Student: How does a nanobody grip a site where exposed hydrophobic side chains lie among polar and charged ones? The target is a NUDIX domain-containing protein from Hyphomicrobiales.

Target sequence: MTTFGNKAQTNIPILAAGGVVLRGRKKPLVAVVQLRQQKTWVLPKGKLHKKETAVAAAKREAIEETGRDVVVYEYLGQISYVSGSSPKIAKFWRMEAHGKPRKLMSDVQSVKWLPLNKAVAKLSRPRERKFLQRVGPKALAAAERDSTRTSRLGRFFSRIASRVSLLRFWRYLLLI

Starting nanobody: EVQLVESGGGLVQAGGSLRLSCVASGIPSRMNDIAWYRQPPGNERDWVATIAEDDALYADSVKGRFTVSRDNAKNTLYLQMNSLEPEDTATYYCWDIDNRIWGQGTLVTVSS

Modelled complex:
């Protein structure tokens, strides 16, 4: 049924956002979530709310679907394809999960945390497997560089900062 | 203040070609995801093509005839339309997917 005034909105692209959510820095595990209805394993993602930015939606959906708070890092890329007569675009950011898990509050049945290669194999949708295969190694490398940079920065300041100012400077640096 | 301006429309005979441009202002040097739509006279807007990062997606009715591309230095998206048919007659719009803003449109008329 066609309704006047709303037809153009039904034809615009479907936009979703989510994350490649990592847990742990040395041996990061990747989140894959099981949808309650279809029982399919997917990356955490969902549709944008009205006036919601893609990155805000990505963060919200990652928290809702993994049950953990996340920190959002860099944009990794997107999956785009045609569904019916409309293009569909899902944008993804690298994220780091932390804190204790909470109960799942969305249409998610289960969450698994897997090494990258097993996460790729677990995903039910070929487009998501291909995407994670492509961006996953970069995401893991970026997470490792962040950990290494923090460690090197700490060692650098220990070498050149005075003993007294080391503790003050470390507290200041951690607050940034 | 994202603004989109389409140009390049006009009258062309069936079998001919046109290239439409969509110039964006207020956007970072890398263009957002942009879609082309068209509205035939007296009809609804229909999706035509989308360029999203490195992906180009096309409606079945235009595959093989239309090509979308972009020039990031000029903040310009192009729609190359070849082998035009009278059914391609429409006002063509670009849509910024990320900012959810329409351009003003450019009319393409394909005569028999």
């Amino acid at each position: 049924m066609t309704t006047f005034g709303n037809k153009a909105q039904t034809n615009i692209p479907i936009l979703a956002a989510g994350g490649v959510v990592l847990r742990g820095r040395k041996k990061p595990l990747v989140a894959v979530v099981q949808l309650r209805q279809q029982k399919t394993w997917v990356l955490p993602k969902g549709k944008l709310h009205k006036k919601e930015t893609a990155v805000a939606a990505a963060k919200r959906e990652a928290i809702e679907e993994t049950g953990r708070d996340v920190v959002v890092y860099e944009y990794l890329g997107q999956i785009s394809y045609v569904s019916g007569s409309s293009p569909k675009i899902a944008k993804f950011w690298r994220m780091e999960a932390h804190g204790k898990p909470r109960k799942l509050m969305s249409d998610v049945q289960s969450v698994k945390w897997l090494p990258l290669n097993k996460a790729v194999a677990k995903l039910s949708r070929p487009r998501e497997r291909k995407f994670l295969q492509r961006v996953g190694p970069k995401a893991l490398a970026a997470a490792e560089r962040d950990s290494t940079r923090t460690s090197r920065l700490g060692r650098f300041f220990s070498r050149i900062a005075s003993r007294v100012s080391l503790l003050r400077f470390w507290r200041y640096l951690l607050l940034i | 203040e994202v603004q989109l301006v389409e140009s390049g429309g006009g009258l062309v005979q069936a079998g001919g070609s046109l290239r439409l441009s969509c110039v964006a202002s207020g956007i970072p040097s890398r263009m957002n995801d942009i879609a082309w739509y068209r509205q035939p006279p007296g009809n609804e807007r229909d999706w035509v093509a989308t360029i999203a990062e490195d992906d180009a997606l096309y409606a079945d009715s235009v595959k093989g005839r239309f090509t979308v591309s972009r020039d990031n230095a000029k903040n310009t998206l192009y729609l190359q339309m070849n082998s035009l048919e009278p059914e391609d007659t429409a006002t063509y719009y670009c849509w910024d997917i990320d900012n959810r803003i329409w351009g003003q449109g450019t009319l393409v008329t394909v005569s028999s």

Tutor: It has to cover the greasy patches while giving any polar group it buries a partner. All structures and outcomes here are computed, with no experiment behind them. Numbering is sequential along each chain, not by an antibody scheme.

Student: Take the nanobody changes W95D and R100T, in CDR3. W95 lies against target I12 and P13, and R100 against target L48.

Tutor: Predicted affinity decreases sharply, and no reliable pose emerges. A carboxylate probably suits that nonpolar patch poorly, but either change could be responsible.

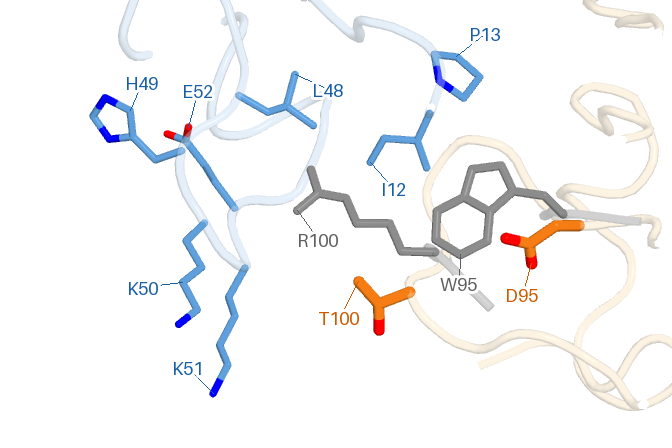
W95D and R100T, overlaid on the earlier pose near target I12, P13 and L48, with old side chains gray, new ones orange and target residues blue. These views use one predicted model apiece and draw its polar contacts as dashes; the discussion ignores those that don't recur across predictions.

Student: What about A52G, in CDR2? The alanine only grazes target Q78, S80 and I89.

Tutor: It ranks lower, with no dependable pose. Such light contacts explain little; glycine may loosen the loop.

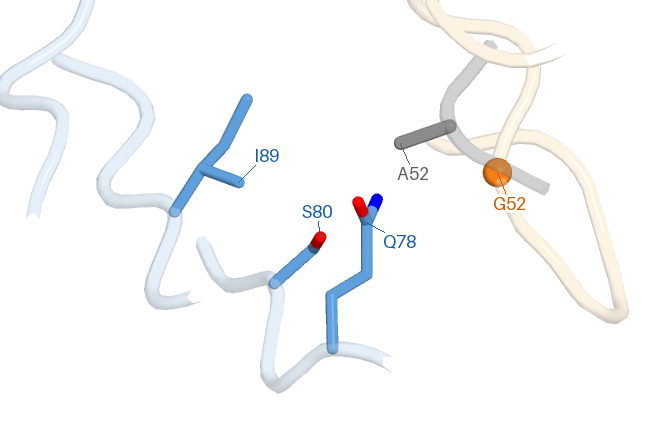
A52G beside target Q78, S80 and I89.

Student: And A52Y with D55A, where D55 hydrogen-bonds to target S80?

Tutor: The calculation strongly disfavors the pair and cannot place the nanobody confidently. Crowding by tyrosine and loss of the hydrogen bond are both plausible causes.

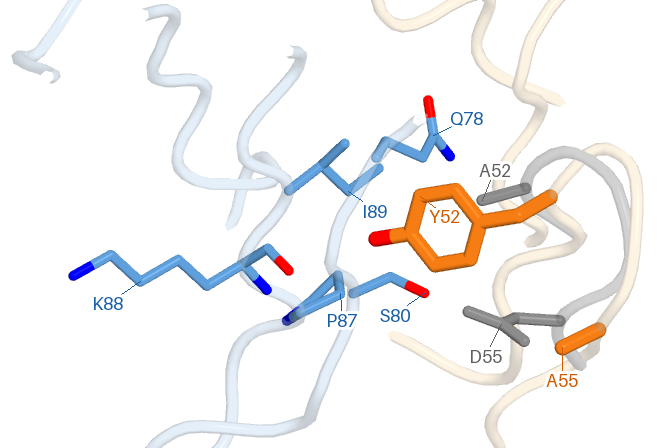
A52Y and D55A, overlaid on the earlier pose near target Q78, S80 and I89.

Student: What does W95Y do at target I12 and P13, where the tryptophan sits?

Tutor: It is expected to enhance affinity greatly, and this design becomes the incumbent, the best so far. Tyrosine touches the same residues, so the contact partners don't explain the gain. Perhaps the smaller ring fits more comfortably against proline.

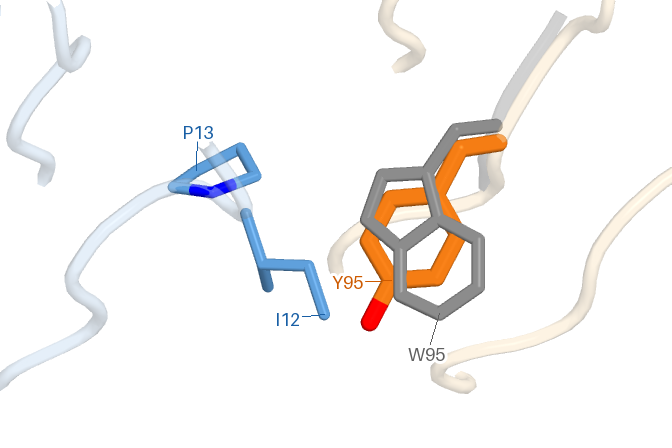
W95Y beside target I12 and P13.

Student: Suppose Y95W restores the tryptophan, alongside I97V. I97 packs against target P13, L15 and I89.

Tutor: That design ranks lower. Both positions keep their partners. Undoing the tyrosine could account for the drop, so valine's own effect is unclear.

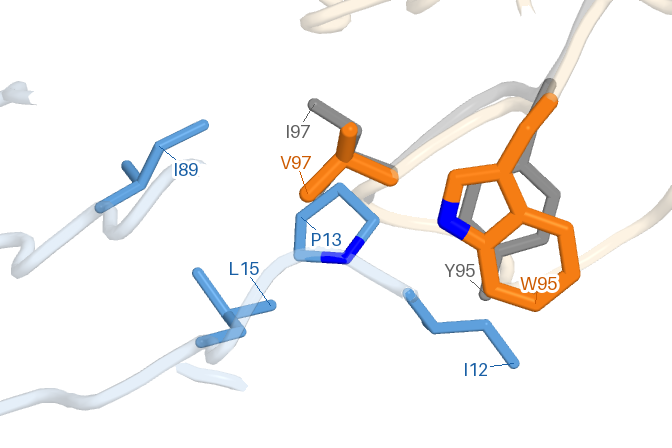
Y95W and I97V near target I12, P13, L15 and I89.

Student: How about A52H, at the alanine that brushes target Q78, S80 and I89?

Tutor: It is predicted to impair binding severely, leaving no trustworthy pose. There is probably too little room for a ring.

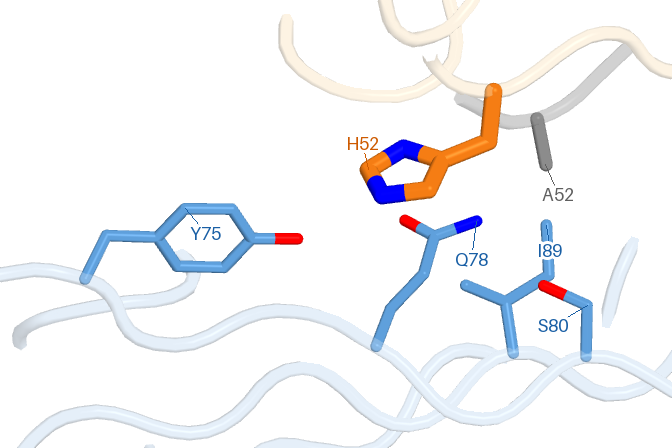
A52H near target Y75, Q78, S80 and I89.

Student: And Y95I, replacing the ring on target I12 and P13 with a branched chain?

Tutor: Predicted affinity decreases. Isoleucine makes no lasting target contact. Nanobody Y37 also loses target I12, and R100 its hydrogen bond to the backbone of target E52. Hydrophobicity alone seems insufficient; a flat ring may reach the patch better.

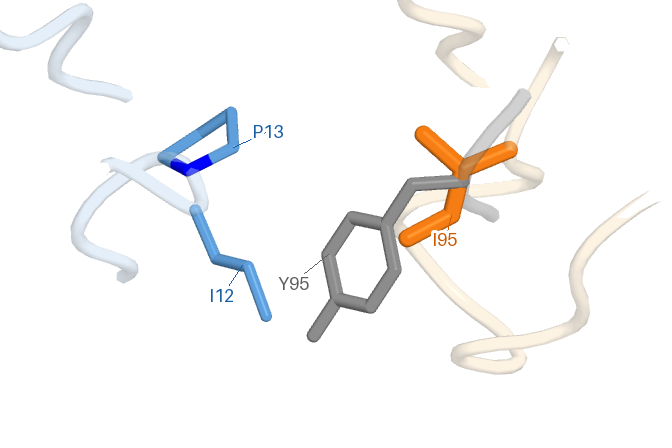
Y95I near target I12 and P13.

Student: Consider E53Q with R100Q. E53 packs against target Y75 and Q78 and hydrogen-bonds to Y75, while R100 bonds to the backbone of target H49 and E52.

Tutor: The pair ranks far lower. Q53 keeps only Q78, Q100 bonds only to E52, and nanobody I97 slips off target I89. The charged originals may be better hydrogen-bond partners, though their contributions can't be separated.

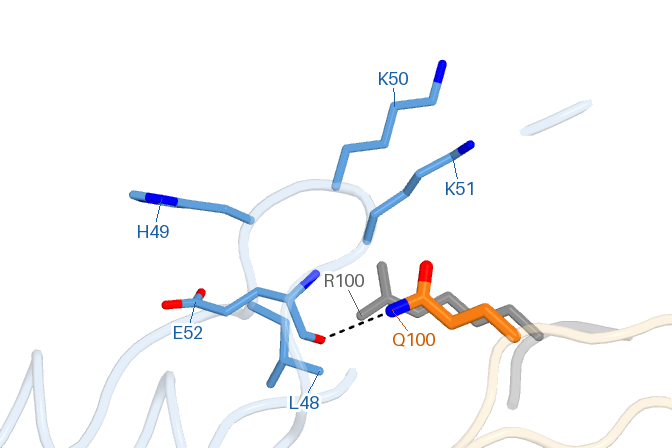
R100Q beside the target loop from L48 to E52.

Student: What of D33N, in CDR1? D33 hydrogen-bonds to target Q78, touches I89 and forms a salt bridge with K91.

Tutor: It is predicted to improve binding and becomes the incumbent. N33 retains Q78 and I89 without the salt bridge. A neutral amide may be cheaper to bury beside isoleucine than a carboxylate.

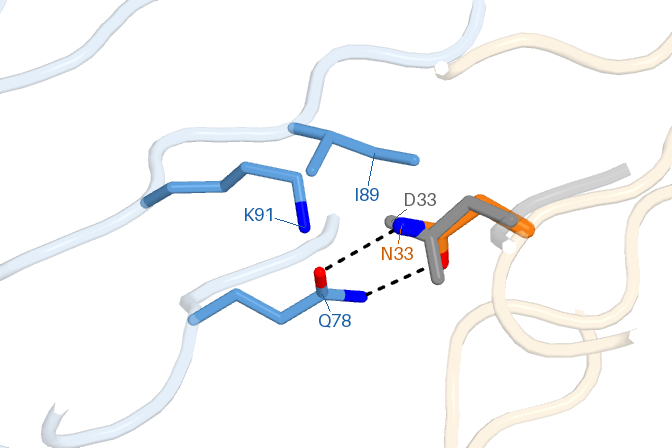
D33N near target Q78, I89 and K91.

Student: What if the lightly touching alanine changes again, A52G, together with D98T? D98 forms a salt bridge with target K91.

Tutor: That is expected to reduce affinity greatly. T98 has no stable contact, and G52 skims just Q78 and S80. Nanobody E53 picks up K91, but D55 loses target S80 and R100 loses target E52. Removing the acid may hurt, although glycine was already disfavored alone.

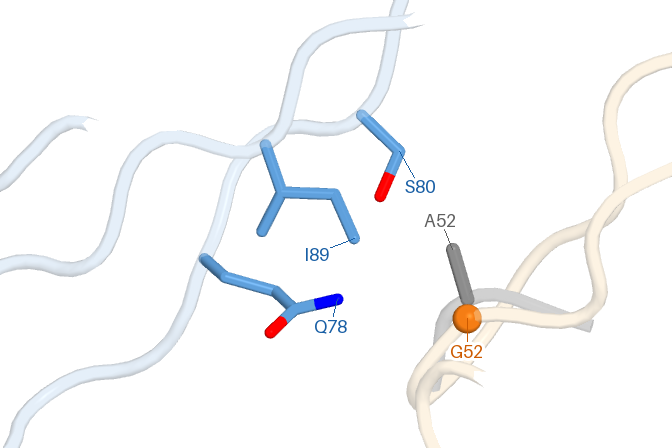
A52G near target Q78, S80 and I89.

Student: And A52G with I97F? In the incumbent, I97 rests on target P13 and I89.

Tutor: The calculation favors this pair, and both changes carry forward. F97 keeps those partners and adds target I14 and P87, while G52 still skims Q78 and S80. In the framework, Y37 gains target P87, W102 gains P13 and D46 hydrogen-bonds to N11, though CDR2's L57 loses V82. The larger ring probably fills the hydrophobic patch better, but it is never examined without the glycine.

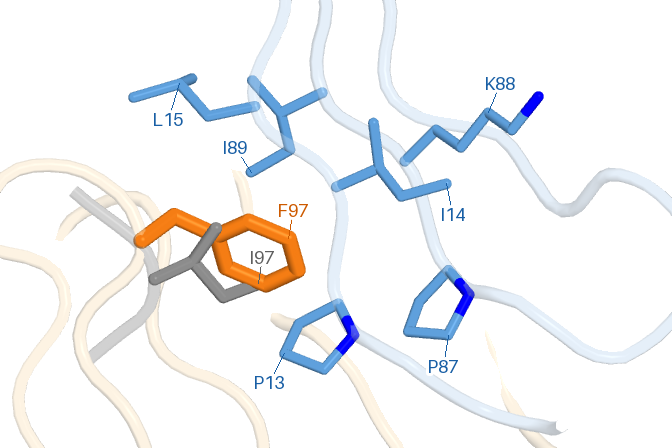
I97F among target P13, I14, L15, P87 and I89.

Student: How do G52E and D98Y fare? The glycine is near target Q78 and S80, and the aspartate pairs with K91.

Tutor: Predicted affinity decreases steeply, and no credible pose remains. Glutamate may crowd a tight spot, and tyrosine cannot form the salt bridge. Either could matter.

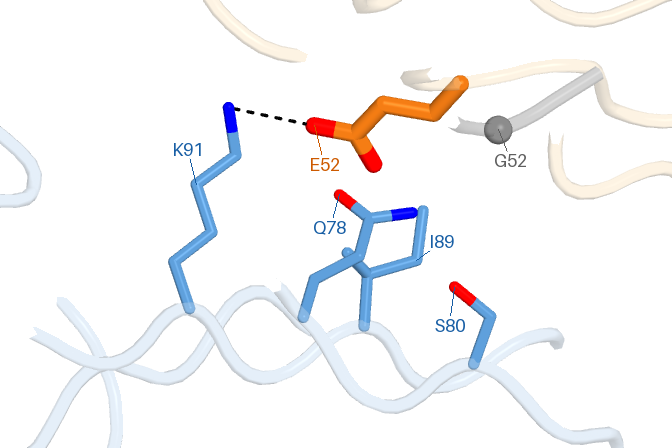
G52E and its surroundings, target Q78, S80, I89 and K91.

Student: What about M31H, in CDR1, where methionine has no consistent target contact?

Tutor: It ranks lower. H31 does pack against target Y75, and its backbone hydrogen-bonds to K91. Nanobody W47, L57 and Y95 also gain target S86, V82 and I12, respectively. However, Y37 loses target N11 and P87, and D46 loses N11. Those losses may outweigh the gains.

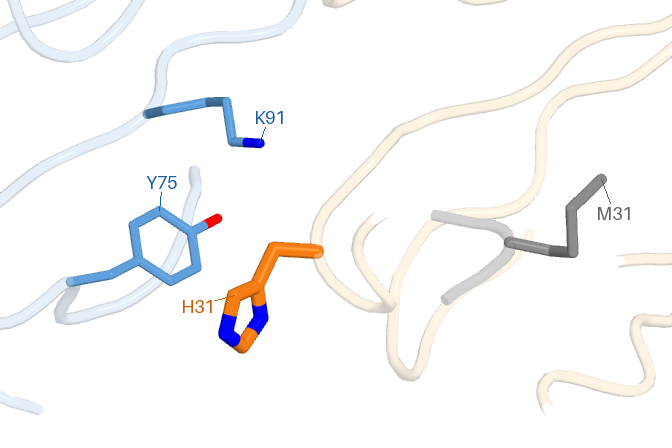
M31H near target Y75 and K91, with the old binder overlaid on the new pose.

Student: And D98E, lengthening the acid that pairs with target K91?

Tutor: The calculation disfavors it. E98 keeps the salt bridge and packs against K91, and nanobody E44 reaches target K7, but Y37 and D46 lose contacts with target N11. The extra length may shift how the nanobody sits.

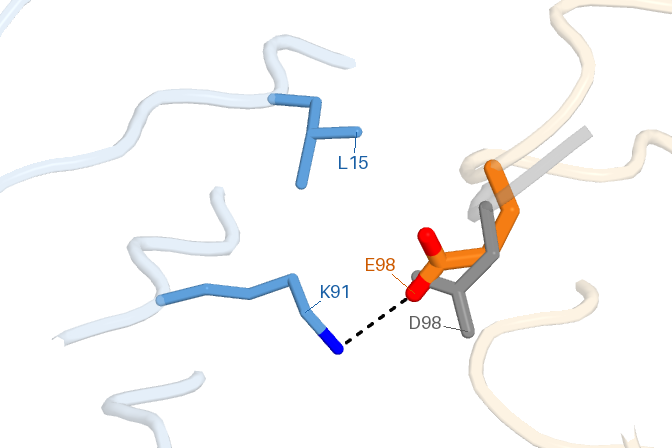
D98E near target L15 and K91.

Student: What happens with M31N and D98E together, replacing the disengaged methionine and the aspartate on target K91?

Tutor: Predicted affinity increases, and this design becomes the incumbent. N31 packs against target Y75 and bonds to K91 through its backbone. E98 keeps the salt bridge and packs against L15 and K91. Nanobody W47 gains target S86, L57 regains V82 and D54 hydrogen-bonds to S80, while Y37 loses N11 and P87.

Since D98E alone ranks lower, M31N helps in this setting, though it may need E98. Histidine reaches the same target residues, so those contacts aren't the whole explanation. Unlike the designs with M31H or D98E alone, this one preserves the bond from D46 to target N11, which may matter.

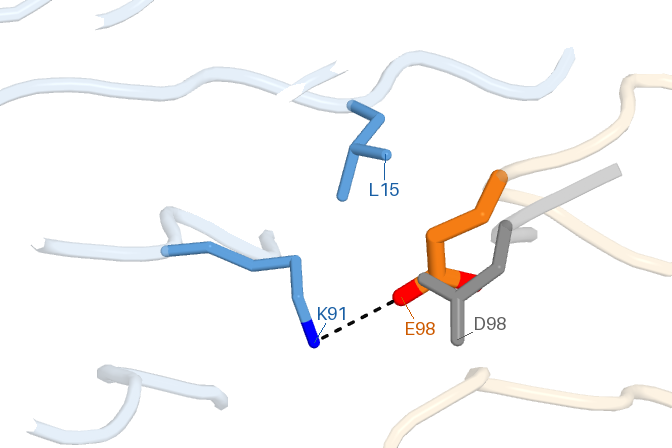
D98E beside target L15 and K91.

Student: Which design is best overall?

Tutor: That last one, carrying M31N, D33N, A52G, W95Y, I97F and D98E. It ranks far higher than the start, and its interface is predicted with confidence.

Final nanobody: EVQLVESGGGLVQAGGSLRLSCVASGIPSRNNNIAWYRQPPGNERDWVATIGEDDALYADSVKGRFTVSRDNAKNTLYLQMNSLEPEDTATYYCYDFENRIWGQGTLVTVSS

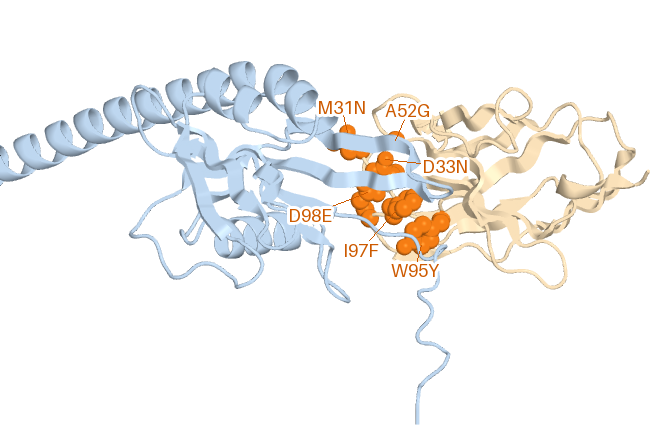
The final complex, with the target pale blue, the nanobody pale orange and side chains that differ from the start as orange spheres.

Student: So what does this target want from a binder?

Tutor: The predictions favor aromatic rings on its hydrophobic patch: tyrosine at nanobody position 95 against target P13, and phenylalanine at 97, alongside G52, against P13, I14, P87 and I89. Nanobody W47 and L57 cover the area around target V82, though neither is varied.

For the polar surroundings, they favor asparagine at 33 facing target Q78, and an acid at 98 facing K91, with glutamate preferred only in the company of N31. They also support keeping nanobody E53 on target Y75 and R100 on the backbone of target H49 and E52, judging from their joint replacement.

The calculation argues against anything larger than alanine at nanobody position 52, against dropping the ring at 95, and against removing the charge at 98, although much of that evidence comes from paired changes.